An antibody Fv against a bacterial DUF3813 domain-containing protein

The site on this bacterial DUF3813 domain-containing protein poses a problem of mixed chemistry. It is largely helical, with a leucine, a phenylalanine and a loop valine set among charged and polar side chains. An antibody has to cover the greasy parts while accommodating groups that would otherwise be comfortable in water. All structures and binding effects described here are inferred by computation, not observed in experiments.

Target sequence: MGNQLFQQARESVAYASSVAGGAVQGDKHEAIMKAKNALSSAFVNSTDAERAQLREFQQTIESI

Starting Fv: VH: EVQLVESGGGLVQPGGSLRLSCAASGYTFSSYGLNWVRQAPGKGLEWVGMIIPSNDITRYNQKFKDRFTISVDKSKNTLYLQMNSLRAEDTAVYYCARDIGPVLPDALDYWGQGTLVTVSS VL: DIQMTQSPSSLSASVGDRVTITCRASKTIYKDLAWYQQKPGKAPKLLIYSASKLQSGVPSRFSGSGSGTDFTLTISSLQPEDFATYYCQQYLSDPVTFGQGTKVEIK

Backbone model:
């Protein structure tokens, strides 16, 4: 249960990246905001190792 | 440009309550996490907790969880710290500070000037 | 809680000296470490984040290194405005914790 949020964050960041790169049709701003919410939701109950990975996902979102 | 201004500090007796405010400006308020950090006179820094205004997710130093509550009023771009059951050891300068990265807990790139809370009989 | 232990607690140095401050975490924090400078009566100022990334506007004489549990802040050539207290901070694990500080004083 707890790390379904981690997987959702991973997927949301990947989707936002695909939209930003033009590979998938969608609203870039909405995709980024959804990914940010998924990241913050996942962080609370993530392990320290998972939190380090979420930090990398955040860097991805900030770069697009 | 980014400005954080704390207010509401003052002298309070043990057992009392106090609400601190932090007025934020110069950036999109809902996009960044906001933290309370305190520093007792002559001492180091101690994290109190934080809130993400866009979704109201909070995280607390468990030391304070029963007595302190963090909230925001997004219509006023204002962060609050409600402090109850205050003790002498809560005497400190209280800073609000913004996460450098939007969303996740991060390093703190902007700090207010601080507001002093003195808990004394 | 992850303890952050700084060394030394204080040091005296001359302008132009190379200064090294260390910070040790009680458990791995990967790269989630920041360094702050604080002058008396002022809020802390962010110098370094993600262990080694220099914050905008911070002079290049400041650098950070390390990962895992052992981290270093280096000032390559100390300037008069660098006499201050320096704090490390981990922001991986709750509660967020700071080191006890390192006071850098003029010799």
């Amino acid at each position: 249960m707890g790390n379904q949020l981690f997987q959702q964050a991973r997927e949301s960041v990947a989707y936002a990246s695909s939209v930003a790169g033009g590979a998938v049709q969608g609203d870039k701003h909405e995709a980024i905001m959804k990914a940010k919410n998924a990241l913050s939701s996942a962080f609370v109950n993530s392990t320290d190792a998972e939190r380090a990975q979420l930090r990398e996902f955040q860097q991805t979102i900030e770069s697009i | 440009e980014v400005q954080l201004v704390e207010s509401g500090g003052g002298l309070v007796q043990p057992g009392g309550s106090l609400r601190l405010s932090c007025a934020a400006s110069g950036y999109t308020f809902s996009s960044y996490g906001l933290n309370w950090v305190r520093q007792a006179p002559g001492k180091g820094l101690e994290w109190v907790g934080m809130i993400i205004p866009s979704n109201d997710i909070t995280r607390y130093n468990q030391k304070f969880k029963d007595r302190f509550t963090i909230s925001v009023d997004k219509s006023k771009n204002t962060l609050y710290l409600q402090m109850n059951s205050l003790r002498a050891e809560d005497t400190a300068v209280y800073y609000c500070a913004r996460d450098i990265g939007p969303v996740l807990p991060d390093a703190l790139d902007y700090w207010g000037q601080g507001t002093l809370v003195t808990v004394s009989s | 809680d992850i303890q952050m232990t700084q060394s030394p607690s204080s040091l005296s140095a001359s302008v132009g000296d190379r200064v090294t401050i260390t910070c040790r975490a009680s458990k791995t924090i990967y790269k989630d470490l920041a360094w702050y400078q604080q002058k008396p009566g002022k809020a802390p100022k962010l110098l370094i984040y993600s262990a080694s990334k220099l914050q905008s506007g911070v002079p290049s004489r400041f650098s950070g290194s390390g990962s895992g549990t052992d981290f270093t802040l280096t000032i390559s050539s100390l300037q008069p405005e660098d006499f201050a207290t320096y704090y490390c901070q981990q922001y991986l694990s709750d509660p967020v914790t700071f080191g006890q500080g390192t006071k850098v004083e003029i010799k």

Numbering is sequential along each chain. Antibody residues carry the label VH or VL, and unlabelled residues belong to the target. In the starting model, CDR-H2 lies near Ser40 and Phe43, CDR-H3 reaches from Lys36 to Glu62, and CDR-L1 and CDR-L3 cover the stretch from Asp48 to Arg55. Each step is built on and compared with the incumbent, the best design so far.

1. The first substitution is VL p.Ile29Val, which trims a methyl group from a CDR-L1 residue with no steady target contact. Computed binding goes up, and the variant becomes the incumbent. The valine does not engage the target either. Elsewhere, VH Ile57 picks up Val44, while VH Leu104 loses a backbone hydrogen bond to Gln58. A subtle resettling of the loop is possible, but the contacts do not explain the gain.

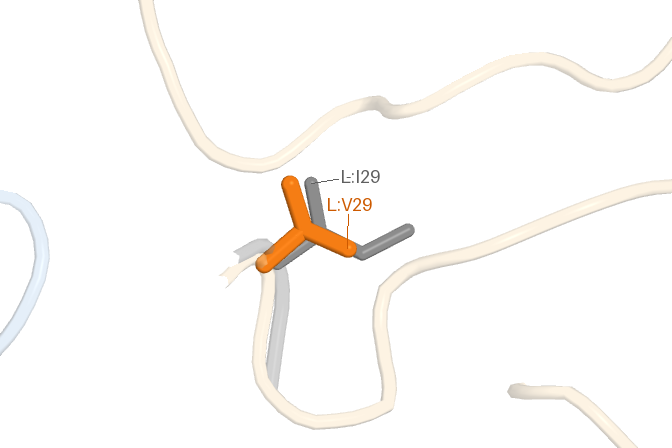
VL p.Ile29Val, with the old side chain gray and the new one orange; target residues, blue in the close-ups, are too distant to appear here. Throughout, dashed lines are the polar contacts of just the one model drawn; the text follows the consensus of the predictions, so the two can differ.

2. Next door, VL p.Tyr30Lys replaces an aromatic ring that rests on Ala49 and Ala52. Computed binding goes down sharply, so the tyrosine stays. The model cannot place the complex with confidence, which leaves no new contacts to interpret. Alanines offer a low, nonpolar patch that a flat ring can cover, and a flexible, charged lysine is probably a poor substitute.

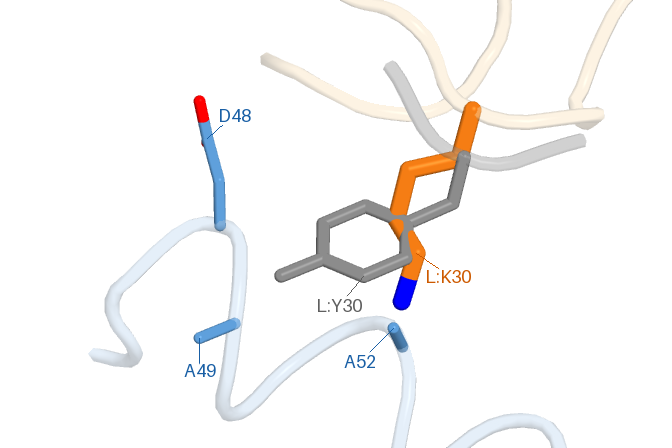
VL p.Tyr30Lys beside target Asp48, Ala49 and Ala52.

3. VL p.Asp32Trp puts a large aromatic group in place of a CDR-L1 carboxylate that lies against Arg55 and forms a salt bridge with it. The result is a drop in computed binding, and the incumbent holds. Tryptophan spreads over Ala52, Arg55, Glu56 and Gln59, but the salt bridge is gone, as is the backbone hydrogen bond from VL Leu92 to Arg51. Broader coverage of this mostly polar surface apparently does not repay the lost charge pairing.

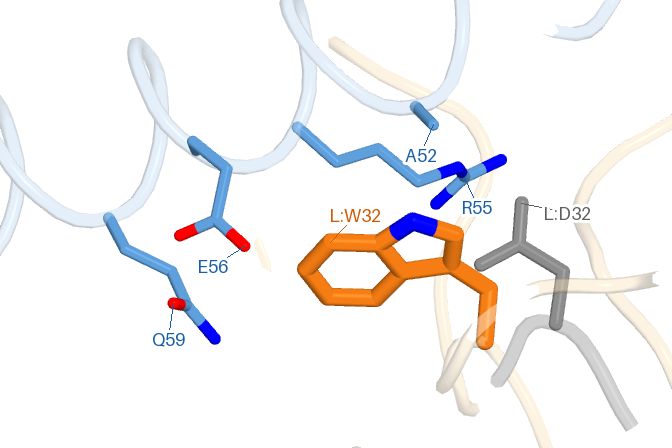
VL p.Asp32Trp with target Ala52, Arg55, Glu56 and Gln59.

4. In CDR-H3, VH p.Gly101Arg adds a long, basic side chain where glycine only grazes Gln58. Computed binding goes up, and the arginine is carried forward. Its one notable relationship with the target is proximity to Arg55, a like charge that should be unfavorable. However, neighboring VH Pro102 gains a backbone hydrogen bond to Gln58. Replacing a flexible glycine may help set the loop's shape, though nothing here shows that the positive charge itself is useful.

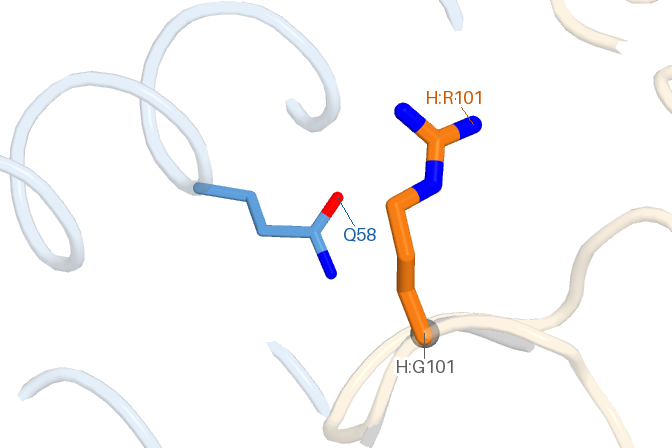
VH p.Gly101Arg near target Gln58.

5. VH p.Pro105Leu alters a CDR-H3 residue whose ring sits against Phe43 and whose backbone hydrogen-bonds to Arg55. Down goes computed binding, by a wide margin, and the proline is retained. Leucine keeps the backbone bond but loses Phe43. The hydrogen bonds from VH Asn55 to Ser40 and from VH Pro102 to Gln58 also disappear, despite some new packing nearby. Proline probably supplies both a compact nonpolar surface and a backbone constraint that positions the loop.

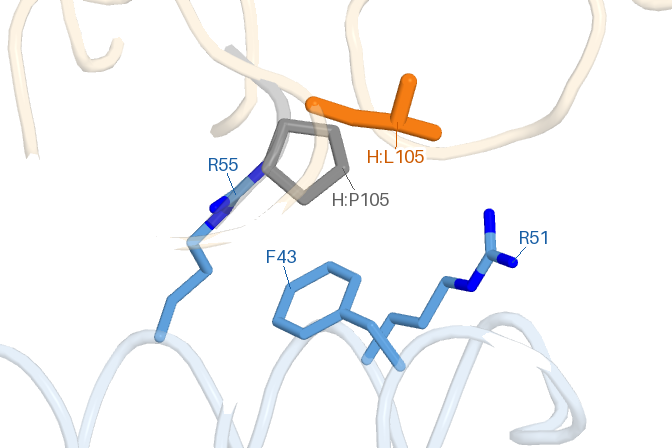
VH p.Pro105Leu with target Phe43, Arg51 and Arg55.

6. This step combines VH p.Arg59Tyr and VH p.Val103Leu. The CDR-H2 arginine touches Val44 and lies near the like-charged Arg51, while the CDR-H3 valine contacts Lys36, Leu39 and Ser40. With the pair in place, computed binding goes up, giving a new incumbent. VH Tyr59 lies against Phe43 and Val44 and hydrogen-bonds to the Val44 backbone. VH Leu103 keeps Lys36 and makes a backbone hydrogen bond to Ser40. Trading a repulsive charge for a ring that suits the hydrophobic patch is an attractive explanation, but this step alone cannot divide the credit.

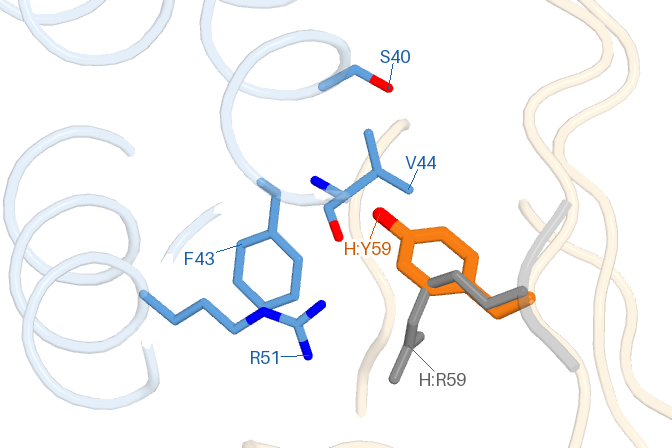
VH p.Arg59Tyr with target Ser40, Phe43, Val44 and Arg51.

7. VL p.Asp32Trp is now tried on the updated incumbent, where the aspartate still pairs with Arg55. Computed binding goes down again, and the substitution is dropped. The indole covers Ala52, Arg55, Glu56 and Gln59 as before, and this time VH Tyr59 loses its hydrogen bond to Val44. The side effects differ between the two backgrounds, so the shared loss of the salt bridge is the likelier cause.

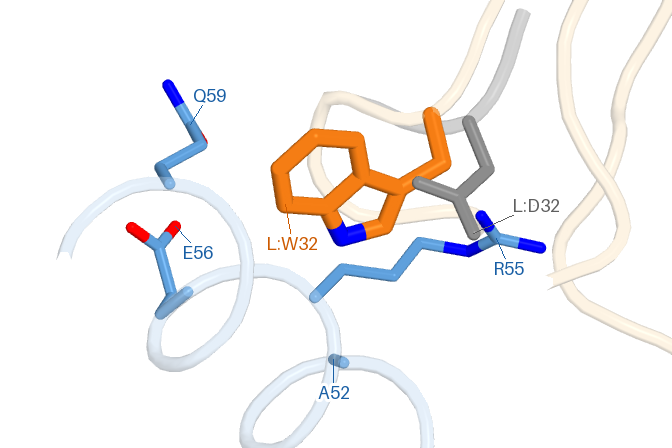
VL p.Asp32Trp on the updated Fv, with target Ala52, Arg55, Glu56 and Gln59.

8. VL p.Asp94Arg reverses the charge of a CDR-L3 residue that forms a salt bridge with Arg51. Computed binding goes down steeply, leaving the incumbent in place. The new arginine finds a hydrogen bond to the Val44 backbone, but it also brings positive charge close to Arg51. VH Tyr59 meanwhile loses both its own bond to that backbone and its contact with Phe43. The substitution seems to turn attraction into repulsion and to disturb a neighbor as well.

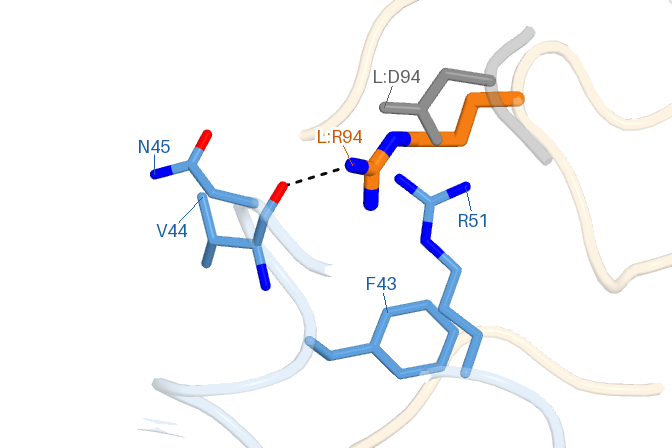
VL p.Asp94Arg with target Phe43, Val44, Asn45 and Arg51.

9. In CDR-L2, VL p.Lys53Leu removes the charge from a residue that only brushes Gln59. Computed binding is essentially unchanged, and the incumbent keeps its lysine. Leucine makes no lasting contact with the target. The position appears to be too peripheral for this change of chemistry to matter.

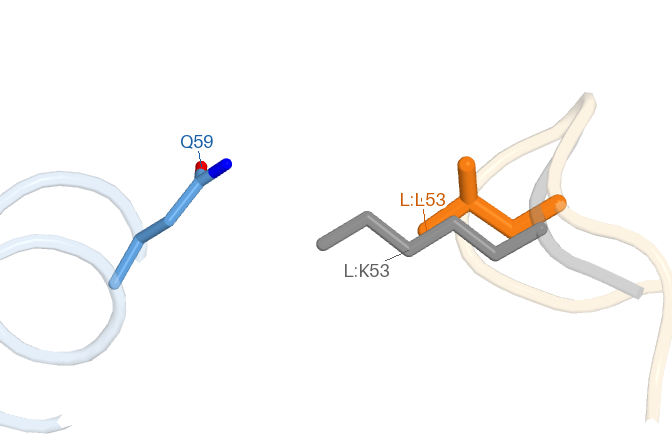
VL p.Lys53Leu near target Gln59.

10. VH p.Tyr59Arg restores the original residue while keeping VH Leu103, removing the tyrosine that contacts Phe43 and Val44 and bonds to the Val44 backbone. A large fall in computed binding follows, so the tyrosine remains. Arginine still touches Val44, but it gives up Phe43 and the hydrogen bond and again sits near Arg51. VL Asp32 also loses its packing against Arg55, and VL Tyr91 its backbone bond to that residue. This isolates the value of VH Tyr59, probably as an uncharged ring between a hydrophobic patch and a basic side chain.

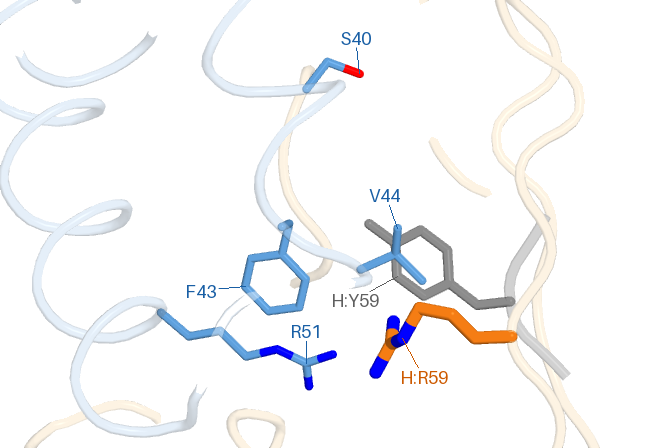
VH p.Tyr59Arg with target Ser40, Phe43, Val44 and Arg51.

11. VL p.Asp32Arg is paired with VL p.Lys53Leu, changing the salt-bridge partner of Arg55 and the lysine that skims Gln59. Computed binding goes down heavily, and neither is kept. VL Arg32 forms a salt bridge with Glu56 but lies against the like-charged Arg55, while VL Leu53 stays clear of the target. Since the leucine alone made little difference in step 9, the charge reversal is the likely culprit. Even a salt bridge gained between VH Asp106 and Arg55 does not make up for it.

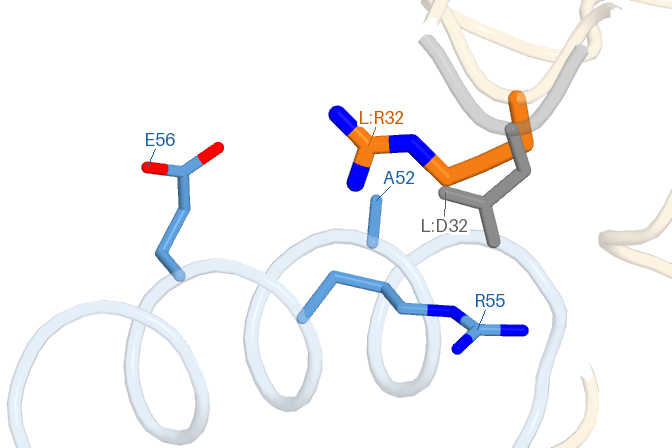
VL p.Asp32Arg with target Ala52, Arg55 and Glu56.

12. Here VH p.Pro105Ile accompanies VL p.Tyr30Asn. The proline engages Phe43 and, through its backbone, Arg55, and the tyrosine covers Ala49 and Ala52. Together they send computed binding far down, and the incumbent stands. Isoleucine preserves both of the proline's interactions, whereas asparagine makes only glancing contact with Asp48 and Ala52. VL Ser93 loses a hydrogen bond to Asp48, and VH Leu104 leaves Leu39. Losing the aromatic cover and loosening CDR-H3 are both plausible causes, and the two cannot be separated here.

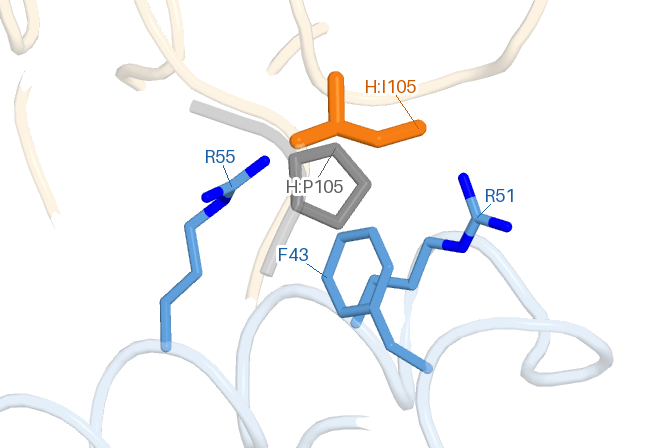
VH p.Pro105Ile with target Phe43, Arg51 and Arg55.

13. VH p.Leu103Val undoes the other half of step 6, shortening a residue that touches Lys36 and makes a backbone hydrogen bond to Ser40. Computed binding holds about level, and the incumbent retains leucine. Valine makes the same interactions, so either aliphatic side chain seems adequate. Taken with step 10, this assigns the earlier gain mainly to VH Tyr59. That tyrosine loses its hydrogen bond to Val44 here at no evident cost, suggesting that its packing and lack of charge matter more.

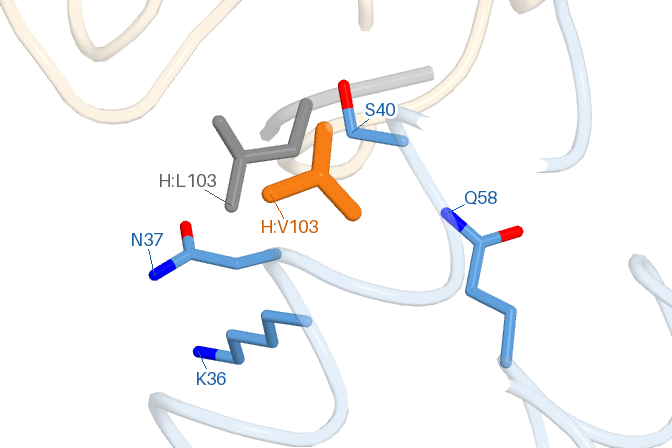
VH p.Leu103Val with target Lys36, Asn37, Ser40 and Gln58.

14. Two CDR-H2 isoleucines change in VH p.Ile52Gln and VH p.Ile57Ala. The first is at the margin of Ser40, and the second leans on Val44. Computed binding goes down, so both isoleucines stay. Glutamine is just as marginal at Ser40, and alanine scarcely reaches Val44. Reduced nonpolar cover of the valine is the visible change and a reasonable explanation, although neither substitution is tested alone.

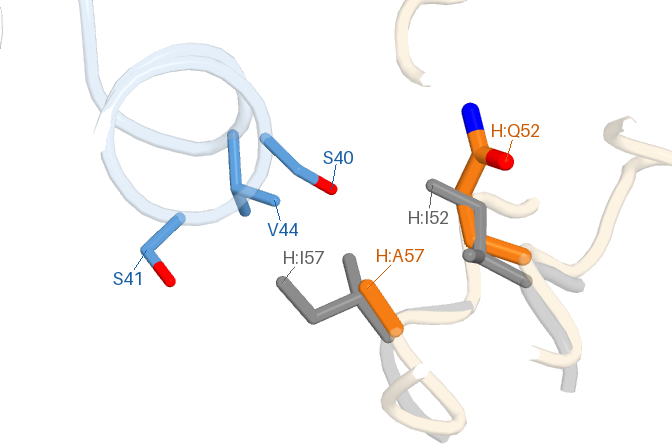
VH p.Ile57Ala and VH p.Ile52Gln with target Ser40, Ser41 and Val44.

15. VL p.Asp94Tyr exchanges the acidic partner of Arg51 for a neutral aromatic residue. The variant is set aside, because computed binding goes down markedly. The new ring contacts Phe43 and Arg51, but the salt bridge is lost, and VH Tyr59 again loses Phe43 and its hydrogen bond to Val44. Repulsion therefore cannot be the whole story of step 8. Both large replacements remove the carboxylate, and both may crowd the heavy-chain tyrosine.

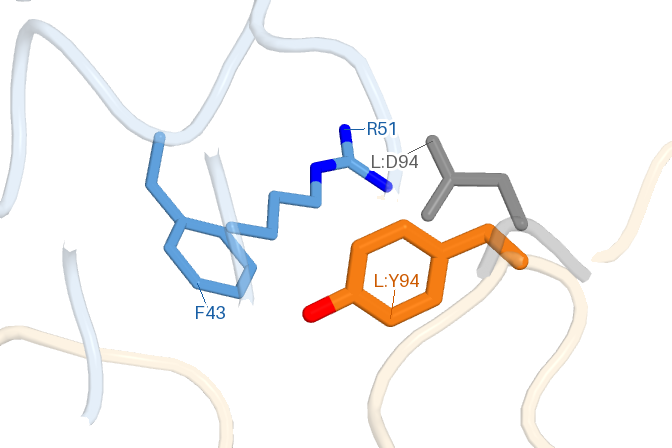
VL p.Asp94Tyr with target Phe43 and Arg51.

16. VL p.Leu92Phe is combined with VL p.Asp94Tyr. The leucine lies against Asp48 and Arg51 and makes a backbone hydrogen bond to the latter, which is also the aspartate's salt-bridge partner. Computed binding goes down a long way, and the incumbent is unaffected. No reliable arrangement of the complex emerges, so new contacts cannot be read. The tyrosine is already very costly alone; phenylalanine does not rescue it, but its own effect is unknown.

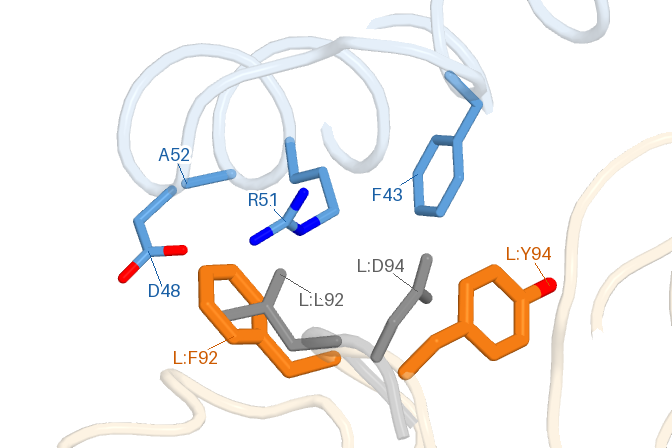
VL p.Leu92Phe and VL p.Asp94Tyr with target Phe43, Asp48, Arg51 and Ala52.

17. VH p.Leu104Ile shifts the branch point of a CDR-H3 side chain that contacts Leu39, Phe43 and Gln58. There is no appreciable movement in computed binding, and leucine is kept. Isoleucine holds on to Leu39 and Phe43 but not Gln58, while VH Asp106 gains a salt bridge with Arg55. The hydrophobic patch appears to accept either isomer.

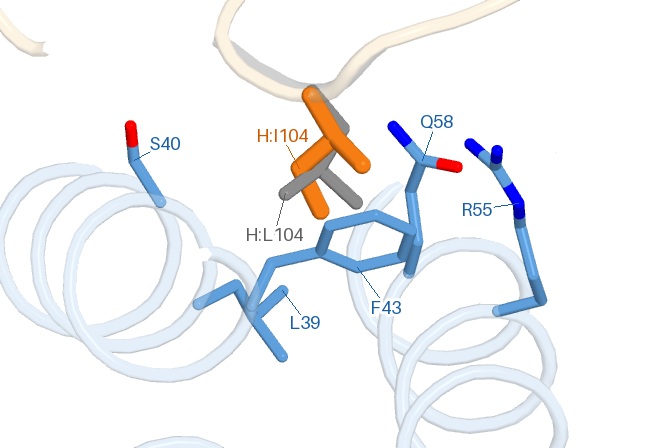
VH p.Leu104Ile with target Leu39, Ser40, Phe43, Arg55 and Gln58.

The best design is the incumbent from step 6, carrying VL p.Ile29Val, VH p.Gly101Arg, VH p.Arg59Tyr and VH p.Val103Leu. Its computed binding is far above that of the starting Fv, and its interface is predicted with confidence.

Final Fv: VH: EVQLVESGGGLVQPGGSLRLSCAASGYTFSSYGLNWVRQAPGKGLEWVGMIIPSNDITYYNQKFKDRFTISVDKSKNTLYLQMNSLRAEDTAVYYCARDIRPLLPDALDYWGQGTLVTVSS VL: DIQMTQSPSSLSASVGDRVTITCRASKTVYKDLAWYQQKPGKAPKLLIYSASKLQSGVPSRFSGSGSGTDFTLTISSLQPEDFATYYCQQYLSDPVTFGQGTKVEIK

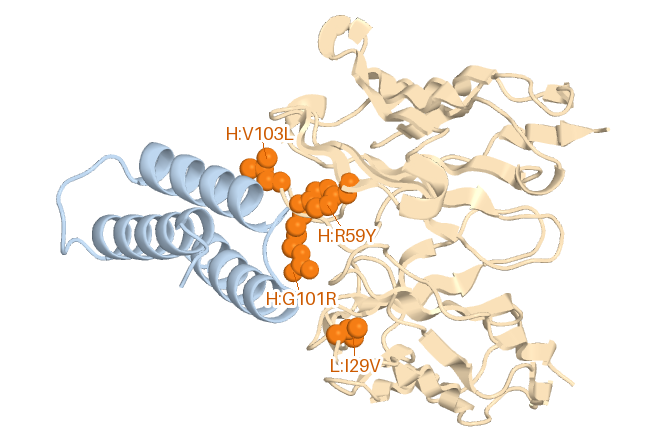
The final complex, with the target pale blue, the Fv pale orange and the side chains that differ from the start shown as orange spheres.

For this target, the predictions favor nonpolar cover over Leu39, Phe43 and Val44, alongside acidic partners for Arg51 and Arg55. The cover comes from tyrosine at VH 59, proline at VH 105, leucine or isoleucine at VH 104 and probably isoleucine at VH 57. Either valine or leucine serves at VH 103, beside Lys36 and Ser40. On the light chain, the favored arrangement pairs VL Asp32 with Arg55 and VL Asp94 with Arg51, and lays VL Tyr30 over Ala49 and Ala52. Backbone hydrogen bonds from VL Tyr91 and VL Leu92 further hold the two arginines. VL Val29 and VH Arg101 also improve computed binding, though apparently indirectly.

The predictions argue against positive charge at VH 59, VL 30, VL 32 or VL 94, against trading either of those aspartates for an aromatic ring, and against replacing the VH 105 proline with leucine. Extra contact alone is not expected to help when it costs a salt bridge to one of the target's arginines.